The target was bacterial ribosomal RNA large subunit methyltransferase H.

Target sequence: MTINVVTIAKPEKDCYTQLCDHFAKMSKRFATVETNDLFSAKVTRAQESGRDAARKMYEELFRPWMGRGFTIALDPAGKEMDSEAFAKLIADKADVTFLIGGAFGHSREFLNRCDKVVSLSTMTMSHKIAKVVLFEQIYRALAINHHHPYHK

Starting minibinder sequence: GASDAEQARQAFGVMKVLLARFLARDGGSAEDRAAIRAAERQLERDFRELERRRARADPAERKRMLSRFIERKLDEQAEFKGELYRRRHQ

The two are predicted to dock like this:
């Protein structure tokens, strides 16, 4: 099982990356969890031009990732799930791809093209915090699906 | 990018969020919620001690101290979760 976490973000080596790496390491016994940060100068320019331009640029960068298994967009408008529901969502799949937009999020049109839209919270979180929370939720879901005590 | 001090505060904030989500997300008794609040207070105390010690360290050691703190606290949170599980299943 491969889980791809694809994010519109500059790659950085910070505390958020360390936390994400920690959960990815813990997940390794159940699945390969990979991070893929997508960024270019075009993203910066599109964001300076406004929300719609930014979202269009995110969609262009996501295009090679669409159709790579079951696609799940993270968005505040998505469905909130408890840990059991989230575990069921990703269960028995060869590939799962999570898509985290940049600062302006996803367009509605893009969300409609994804297989699922999930919210980690009704409260707005920075994309860095949301990514760490996602990695923890992935590990927890894998532990549930493999009947492994998370704490062990 | 964020300064070393801001990165430490951000990491602390995320660990608080994770602790609350790990330990409360699937519900629990009033006893469990009280234990979670106690764990949050302990995390706050430990972070203040960490920052006092980091204030005397050079930049590279400050970063290593933060990294080790994060790893230790995540391990402790996993053990704490196991204690809550065992208590609920007695």
């Amino acid at each position: 099982m491969t889980i791809n976490v694809v994010t519109i973000a500059k790659p950085e080596k910070d505390c958020y990356t360390q936390l994400c790496d920690h959960f990815a390491k813990m997940s390794k016994r159940f699945a390969t969890v990979e991070t893929n940060d997508l960024f270019s100068a075009k993203v910066t320019r599109a964001q300076e031009s406004g929300r719609d331009a930014a979202r269009k640029m995110y969609e262009e960068l996501f295009r090679p990732w669409m159709g790579r298994g079951f696609t799940i967009a993270l968005d505040p408008a998505g469905k909130e799930m408890d840990s059991e529901a989230f575990a069921k969502l990703i269960a028995d799949k060869a590939d799962v791809t999570f898509l985290i937009g940049g600062a302006f999020g996803h367009s509605r049109e893009f969300l409609n093209r994804c297989d699922k839209v999930v919210s980690l919270s009704t409260m707005t979180m920075s994309h860095k915090i949301a990514k760490v929370v996602l990695f923890e939720q992935i590990y927890r879901a894998l532990a549930i699906n493999h009947h492994h005590p998370y704490h062990k | 990018g964020a300064s070393d001090a801001e990165q430490a505060r951000q990491a602390f904030g995320v660990m608080k969020v994770l602790l609350a989500r790990f330990l409360a997300r699937d519900g629990g008794s009033a006893e469990d919620r009280a234990a979670i609040r106690a764990a949050e207070r302990q995390l706050e105390r430990d972070f203040r001690e960490l920052e006092r010690r980091r204030a005397r360290a050079d930049p590279a050691e400050r970063k290593r101290m933060l990294s080790r703190f994060i790893e230790r606290k995540l391990d402790e949170q996993a053990e704490f979760k196991g204690e809550l599980y065992r208590r609920r299943h007695q």

All structures and binding outcomes described here were predicted by computation, and none was measured.

## Design 1: Ala78Asn

With Ala78Asn installed in helix 3, the binder was predicted to be inferior to the starting design, which remained the current lead. Ala78 had only grazed target His151, and the asparagine variant could not be placed reliably on the target. So marginal a contact did not explain the loss, although a larger, polar side chain may have fitted poorly here.

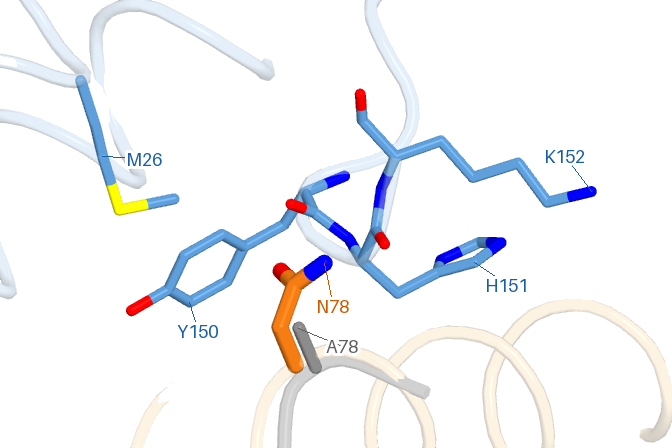
Ala78Asn overlaid on the earlier pose, with the old side chain in gray, the new one in orange, and target Met26, Tyr150, His151 and Lys152 in blue. Dashes in these pictures mark polar contacts in a single prediction; the text follows the consensus of the predictions, so the two can differ.

## Design 2: Gln10Phe

When introduced into helix 1, Gln10Phe had essentially no effect on predicted binding and was not kept. Gln10 had rested against target Tyr16, whereas phenylalanine also reached Leu19, Ile129 and Val132. The pose shifted: binder Gln7 gained contacts, but Val14 exchanged target Tyr16 and Val132 for Phe23, and binder Leu18 lost target Val133. The added hydrophobic packing was probably offset by these losses.

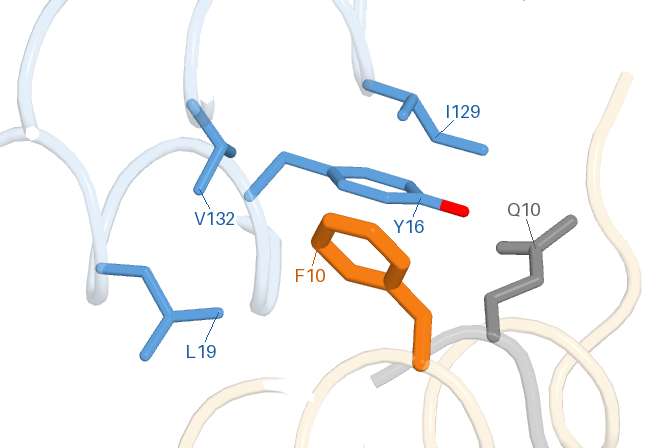
Gln10Phe beside target Tyr16, Leu19, Ile129 and Val132.

## Design 3: Asp26Ser

Against the current lead, the Asp26Ser variant roughly tied on predicted affinity and was not adopted. Asp26 in helix 1 had formed a salt bridge with target Arg140, while serine found no stable partner. The charge pair therefore appeared to contribute little net binding.

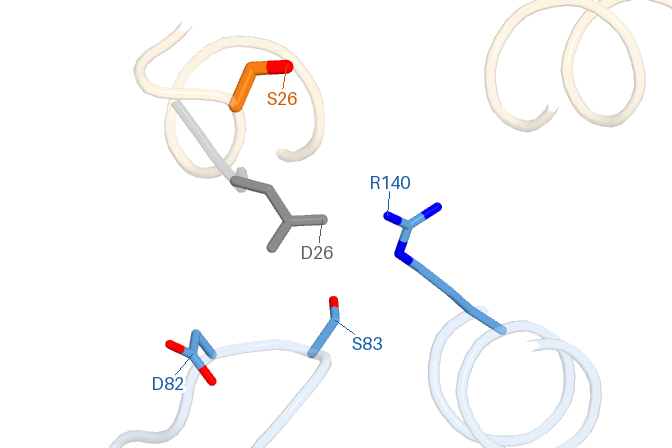
Asp26Ser with target Asp82, Ser83 and Arg140.

## Design 4: Leu18Phe

The Leu18Phe variant was modelled as a worse binder than the current lead. From helix 1, Leu18 had nestled among target Phe23, Val132, Val133 and Glu136. Phenylalanine gave no dependable pose, suggesting that this largely hydrophobic site could not readily accommodate a bulkier, rigid ring. Leucine was retained.

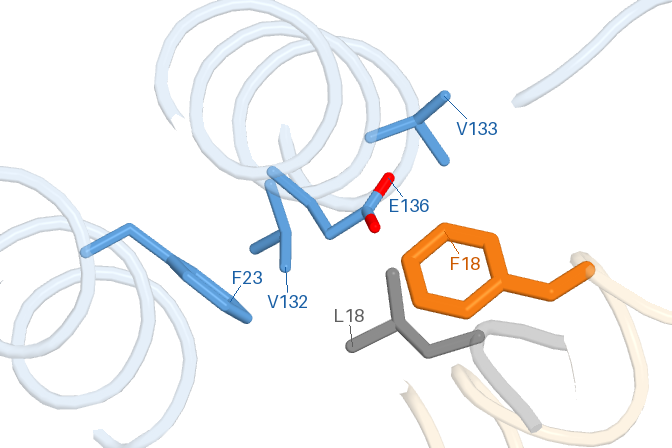
Leu18Phe among target Phe23, Val132, Val133 and Glu136.

## Design 5: Glu71Tyr

In the Glu71Tyr mutant, predicted binding was diminished, and the replacement was dropped. Glu71 in helix 3 had both hydrogen-bonded to and lain against target His22. The tyrosine variant's placement was uncertain; the loss of a carboxylate well suited to pairing with histidine was a plausible cause of the decline.

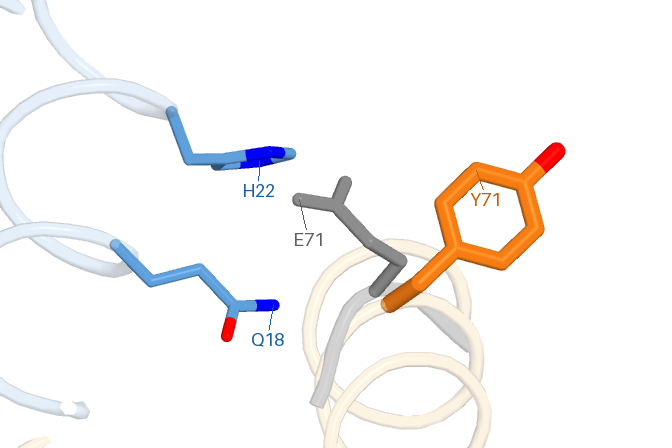
Glu71Tyr overlaid on the earlier pose, near target Gln18 and His22.

## Design 6: Glu79Thr

With Glu79Thr in the binder, computed binding worsened, so glutamate stayed. Glu79 in helix 3 had made only glancing contact with target His151, and the variant yielded no reliable complex. The contacts offered little explanation, though β-branched threonine may have made the helix less stable.

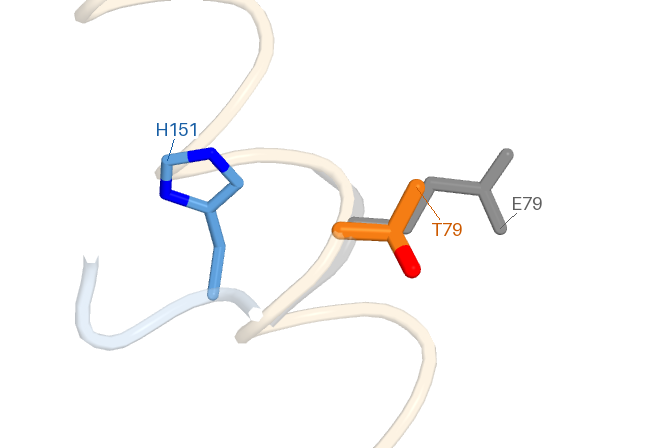
Glu79Thr overlaid on the earlier pose, near target His151.

## Design 7: Phe22Gln

With Phe22Gln installed, the binder was predicted to be far superior, and it became the current lead. Phe22 in helix 1 had merely brushed target Glu136 and Arg140, and glutamine made no persistent contact. Binder Arg25 now lay against target Arg140, while binder Glu71 stopped packing against target His22. These changes did not account for so large a gain. One possibility was that a polar side chain suited these charged surroundings better than a poorly buried ring.

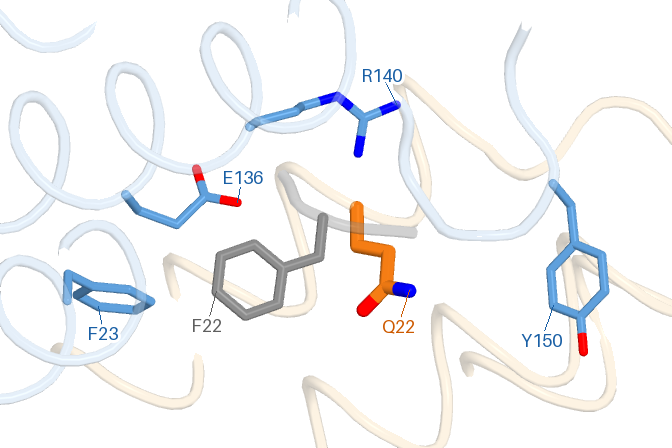
Phe22Gln with target Phe23, Glu136, Arg140 and Tyr150.

## Design 8: Leu74Tyr

When introduced into the new lead, Leu74Tyr severely impaired predicted binding and was discarded. Leu74 in helix 3 had sat against target Leu19, His22 and Phe23. No trustworthy pose emerged with tyrosine, whose size and hydroxyl group probably conflicted with this mostly nonpolar patch.

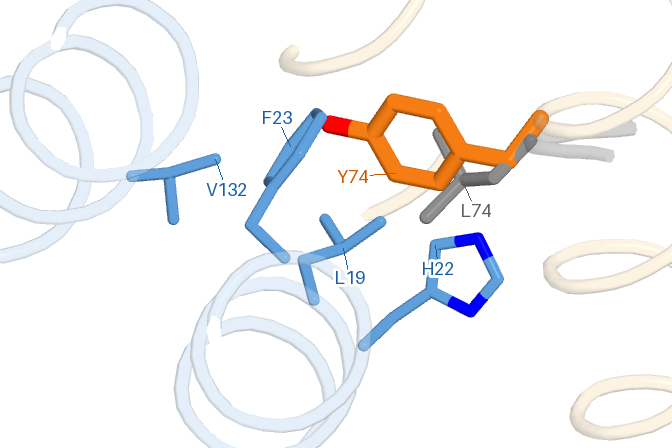
Leu74Tyr beside target Leu19, His22, Phe23 and Val132.

## Design 9: Glu71Ser

Against the current lead, the Glu71Ser variant lost heavily on predicted affinity. In the lead, Glu71 hydrogen-bonded to target Gln18 and His22, whereas serine scarcely reached His22. Binder Gln7 also lost its hydrogen bond to the backbone of target Cys15. Together with the tyrosine result, this suggested that the site favored the reach and charge of glutamate, which was retained.

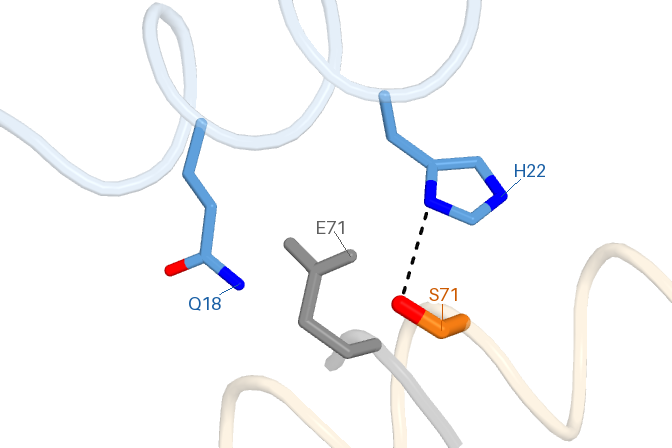
Glu71Ser with target Gln18 and His22.

## Design 10: Arg86Ile

The Arg86Ile variant was predicted to bind less well than the current lead and was set aside. Arg86, near the end of helix 3, had no lasting target contact. Isoleucine met target Pro149, and binder Glu71 regained its packing against target His22, but the bond from binder Gln7 to target Cys15 disappeared. Added nonpolar contact was evidently not enough to improve the design.

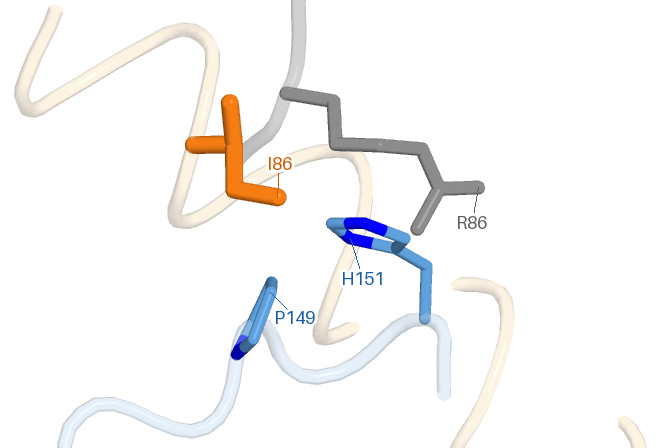
Arg86Ile near target Pro149 and His151, with the old binder overlaid on the new pose.

## Design 11: Leu74Gln

In the Leu74Gln mutant, modelled binding was greatly diminished, and the lead was unchanged. Glutamine still touched target Leu19 and His22 and added a hydrogen bond to the Leu19 backbone, but it lost Phe23. Binder Gln7 and Glu71 also lost their hydrogen bonds to the target. As with tyrosine, a more polar side chain appeared to be a poor substitute for leucine's hydrophobic fit.

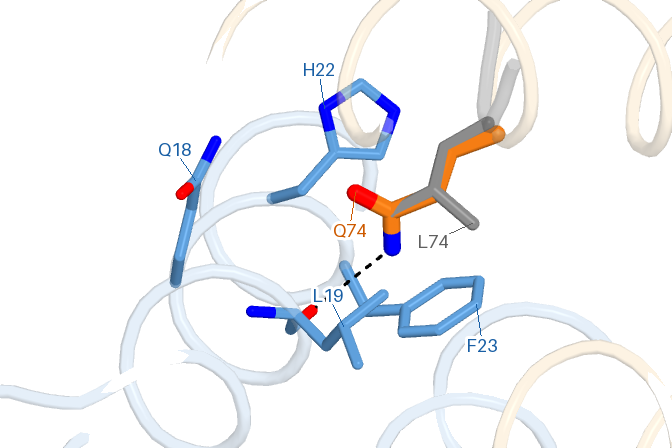
Leu74Gln among target Gln18, Leu19, His22 and Phe23.

## Design 12: Ala11His

With Ala11His in the binder, predicted binding worsened sharply, so alanine was kept. Its methyl group, on helix 1, had rested on target Cys15. The histidine variant had no well-defined pose, consistent with too little room for a ring where the two proteins approached closely.

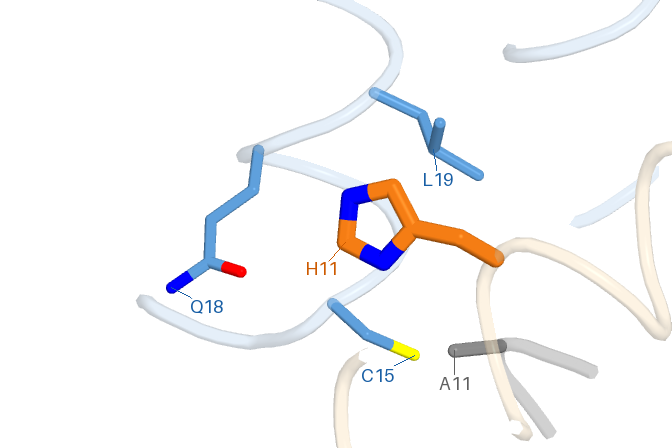
Ala11His beside target Cys15, Gln18 and Leu19.

## Design 13: Ile70Gln

With Ile70Gln installed, the binder was predicted to be far inferior and was not pursued. Ile70 in helix 3 had made close contact with target Gln18 and Leu19. The variant could not be positioned with confidence, perhaps because a polar amide disrupted the nonpolar surface formed with binder Leu74, one turn away.

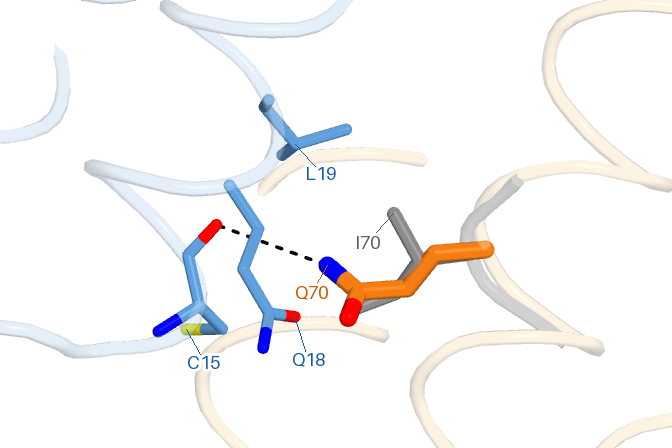
Ile70Gln with target Cys15, Gln18 and Leu19.

## Design 14: Arg86Gln

When introduced into the current lead, Arg86Gln impaired computed binding and was rejected. Neither side chain engaged the target consistently, and binder Val17 gained a contact with target Ile129. The contacts thus left the decline unexplained.

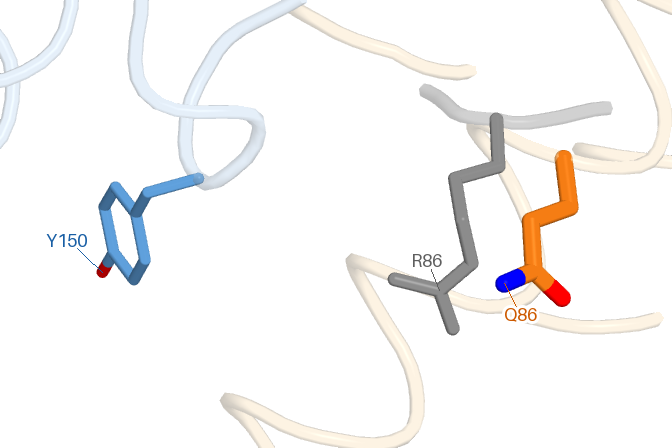
Arg86Gln near target Tyr150.

## Design 15: Asp75Leu

Against the current lead, the Asp75Leu variant lost by a wide margin on predicted affinity. Asp75 in helix 3 had hydrogen-bonded to target His22, which a leucine side chain cannot do, and the variant's binding mode was unresolved. This side of the histidine seemed to need a polar partner, and aspartate remained.

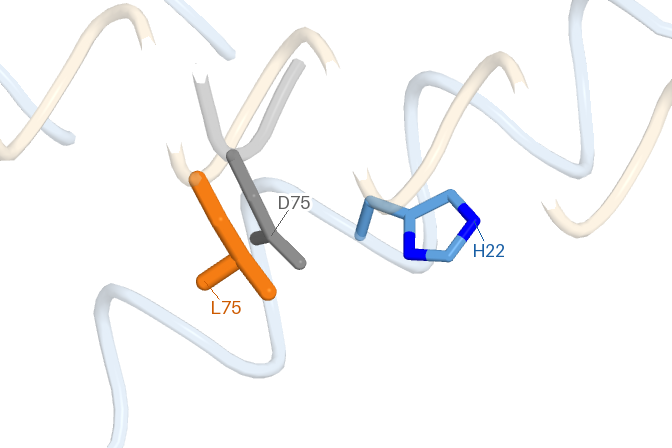
Asp75Leu beside target His22.

## Design 16: Arg86Ser

The Arg86Ser variant was modelled as a poorer binder than the current lead and was not carried forward. Serine, like arginine, held no stable target contact, and the decline came even though binder Lys81 no longer lay close to the like-charged target Arg140. Since isoleucine, glutamine and serine all fared worse, arginine may have helped through longer-range electrostatics or helix stability.

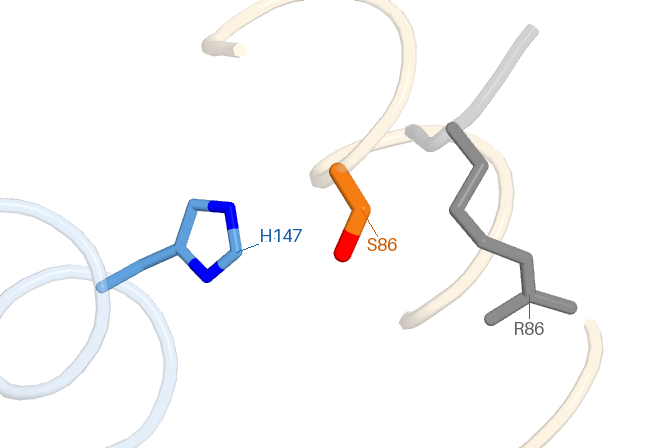
Arg86Ser near target His147, with the old binder overlaid on the new pose.

## Design 17: Lys81Trp

In the Lys81Trp mutant, predicted binding was greatly enhanced, making it the current lead. Lys81 in helix 3 had placed a positive charge beside target Arg140. Tryptophan instead spread across target Arg140, Ala143, Ile144 and Pro149, probably both relieving repulsion and burying nonpolar surface.

Binder Arg25 also left target Arg140 and hydrogen-bonded to the backbone of target Met81. Binder Ala78 and Glu71 gained packing against target Tyr139 and His22, respectively, although Glu71 lost its bond to target Gln18.

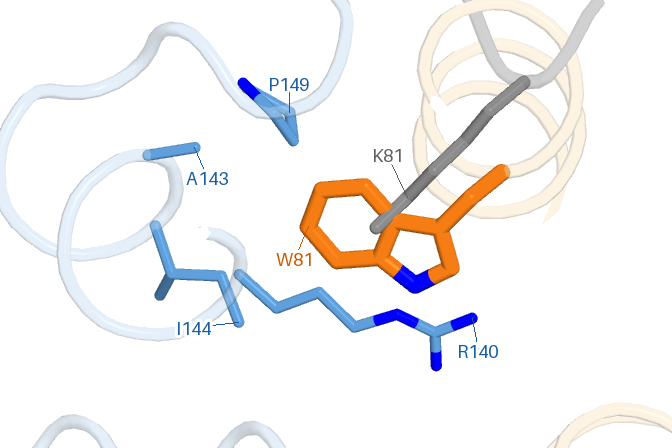
Lys81Trp among target Arg140, Ala143, Ile144 and Pro149.

## Design 18: Trp81Tyr

With Trp81Tyr in the binder, predicted binding worsened, and tryptophan was retained. Tyrosine hydrogen-bonded to target Arg140 and lay against it and Tyr150, but gave up Ala143, Ile144 and Pro149. Binder Arg86 also lost the contact with target Tyr150 that it had in the current lead. Broad nonpolar coverage appeared to matter more here than an extra hydrogen bond.

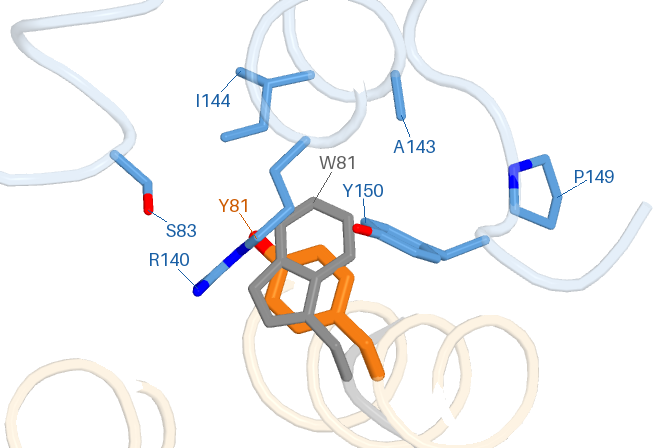
Trp81Tyr with target Arg140, Ala143, Ile144, Pro149 and Tyr150.

## Best design and target preferences

The best design was Phe22Gln + Lys81Trp, which had a confidently modelled interface and was predicted to bind far better than the starting design.

Final sequence: GASDAEQARQAFGVMKVLLARQLARDGGSAEDRAAIRAAERQLERDFRELERRRARADPAERKRMLSRFIERKLDEQAEFWGELYRRRHQ

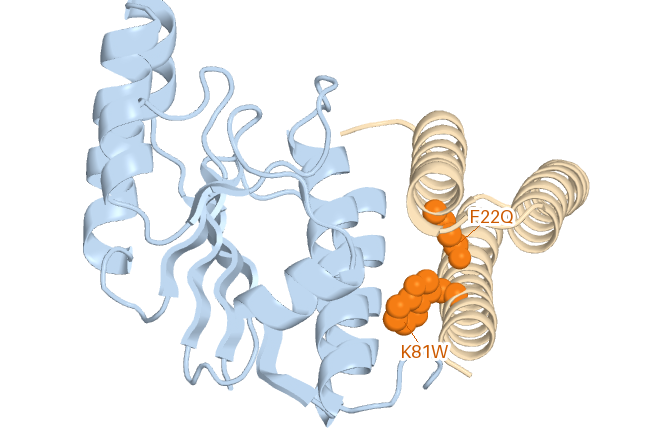
The final complex, with the target in pale blue, the binder in pale orange, and the Phe22Gln + Lys81Trp side chains as orange spheres.

The predictions favored a compact aliphatic core, with binder Ala11, Val14, Leu18, Ile70 and Leu74 covering the target surface around Cys15, Leu19, Phe23, Val132 and Val133. Beside it, they favored the acidic binder residues Glu71 and Asp75 facing target His22. At binder position 81, tryptophan's broad ring best suited the patch formed by target Arg140, Ala143, Ile144 and Pro149. Glutamine was preferred to phenylalanine at binder position 22, and Ala78, Glu79 and Arg86 were best left in place, for reasons the contacts did not settle.

Binder positions 10 and 26 tolerated the replacements tried. Binder Gln7, Arg21, Arg25, Ser67, Tyr85 and His89 supplied hydrogen bonds in the final model but, like Val14, were never varied. The predictions argued against larger rings at binder positions 11, 18 and 74, polar side chains at 70 and 74, removal of the acids at 71 and 75, and a positive charge at 81 beside target Arg140.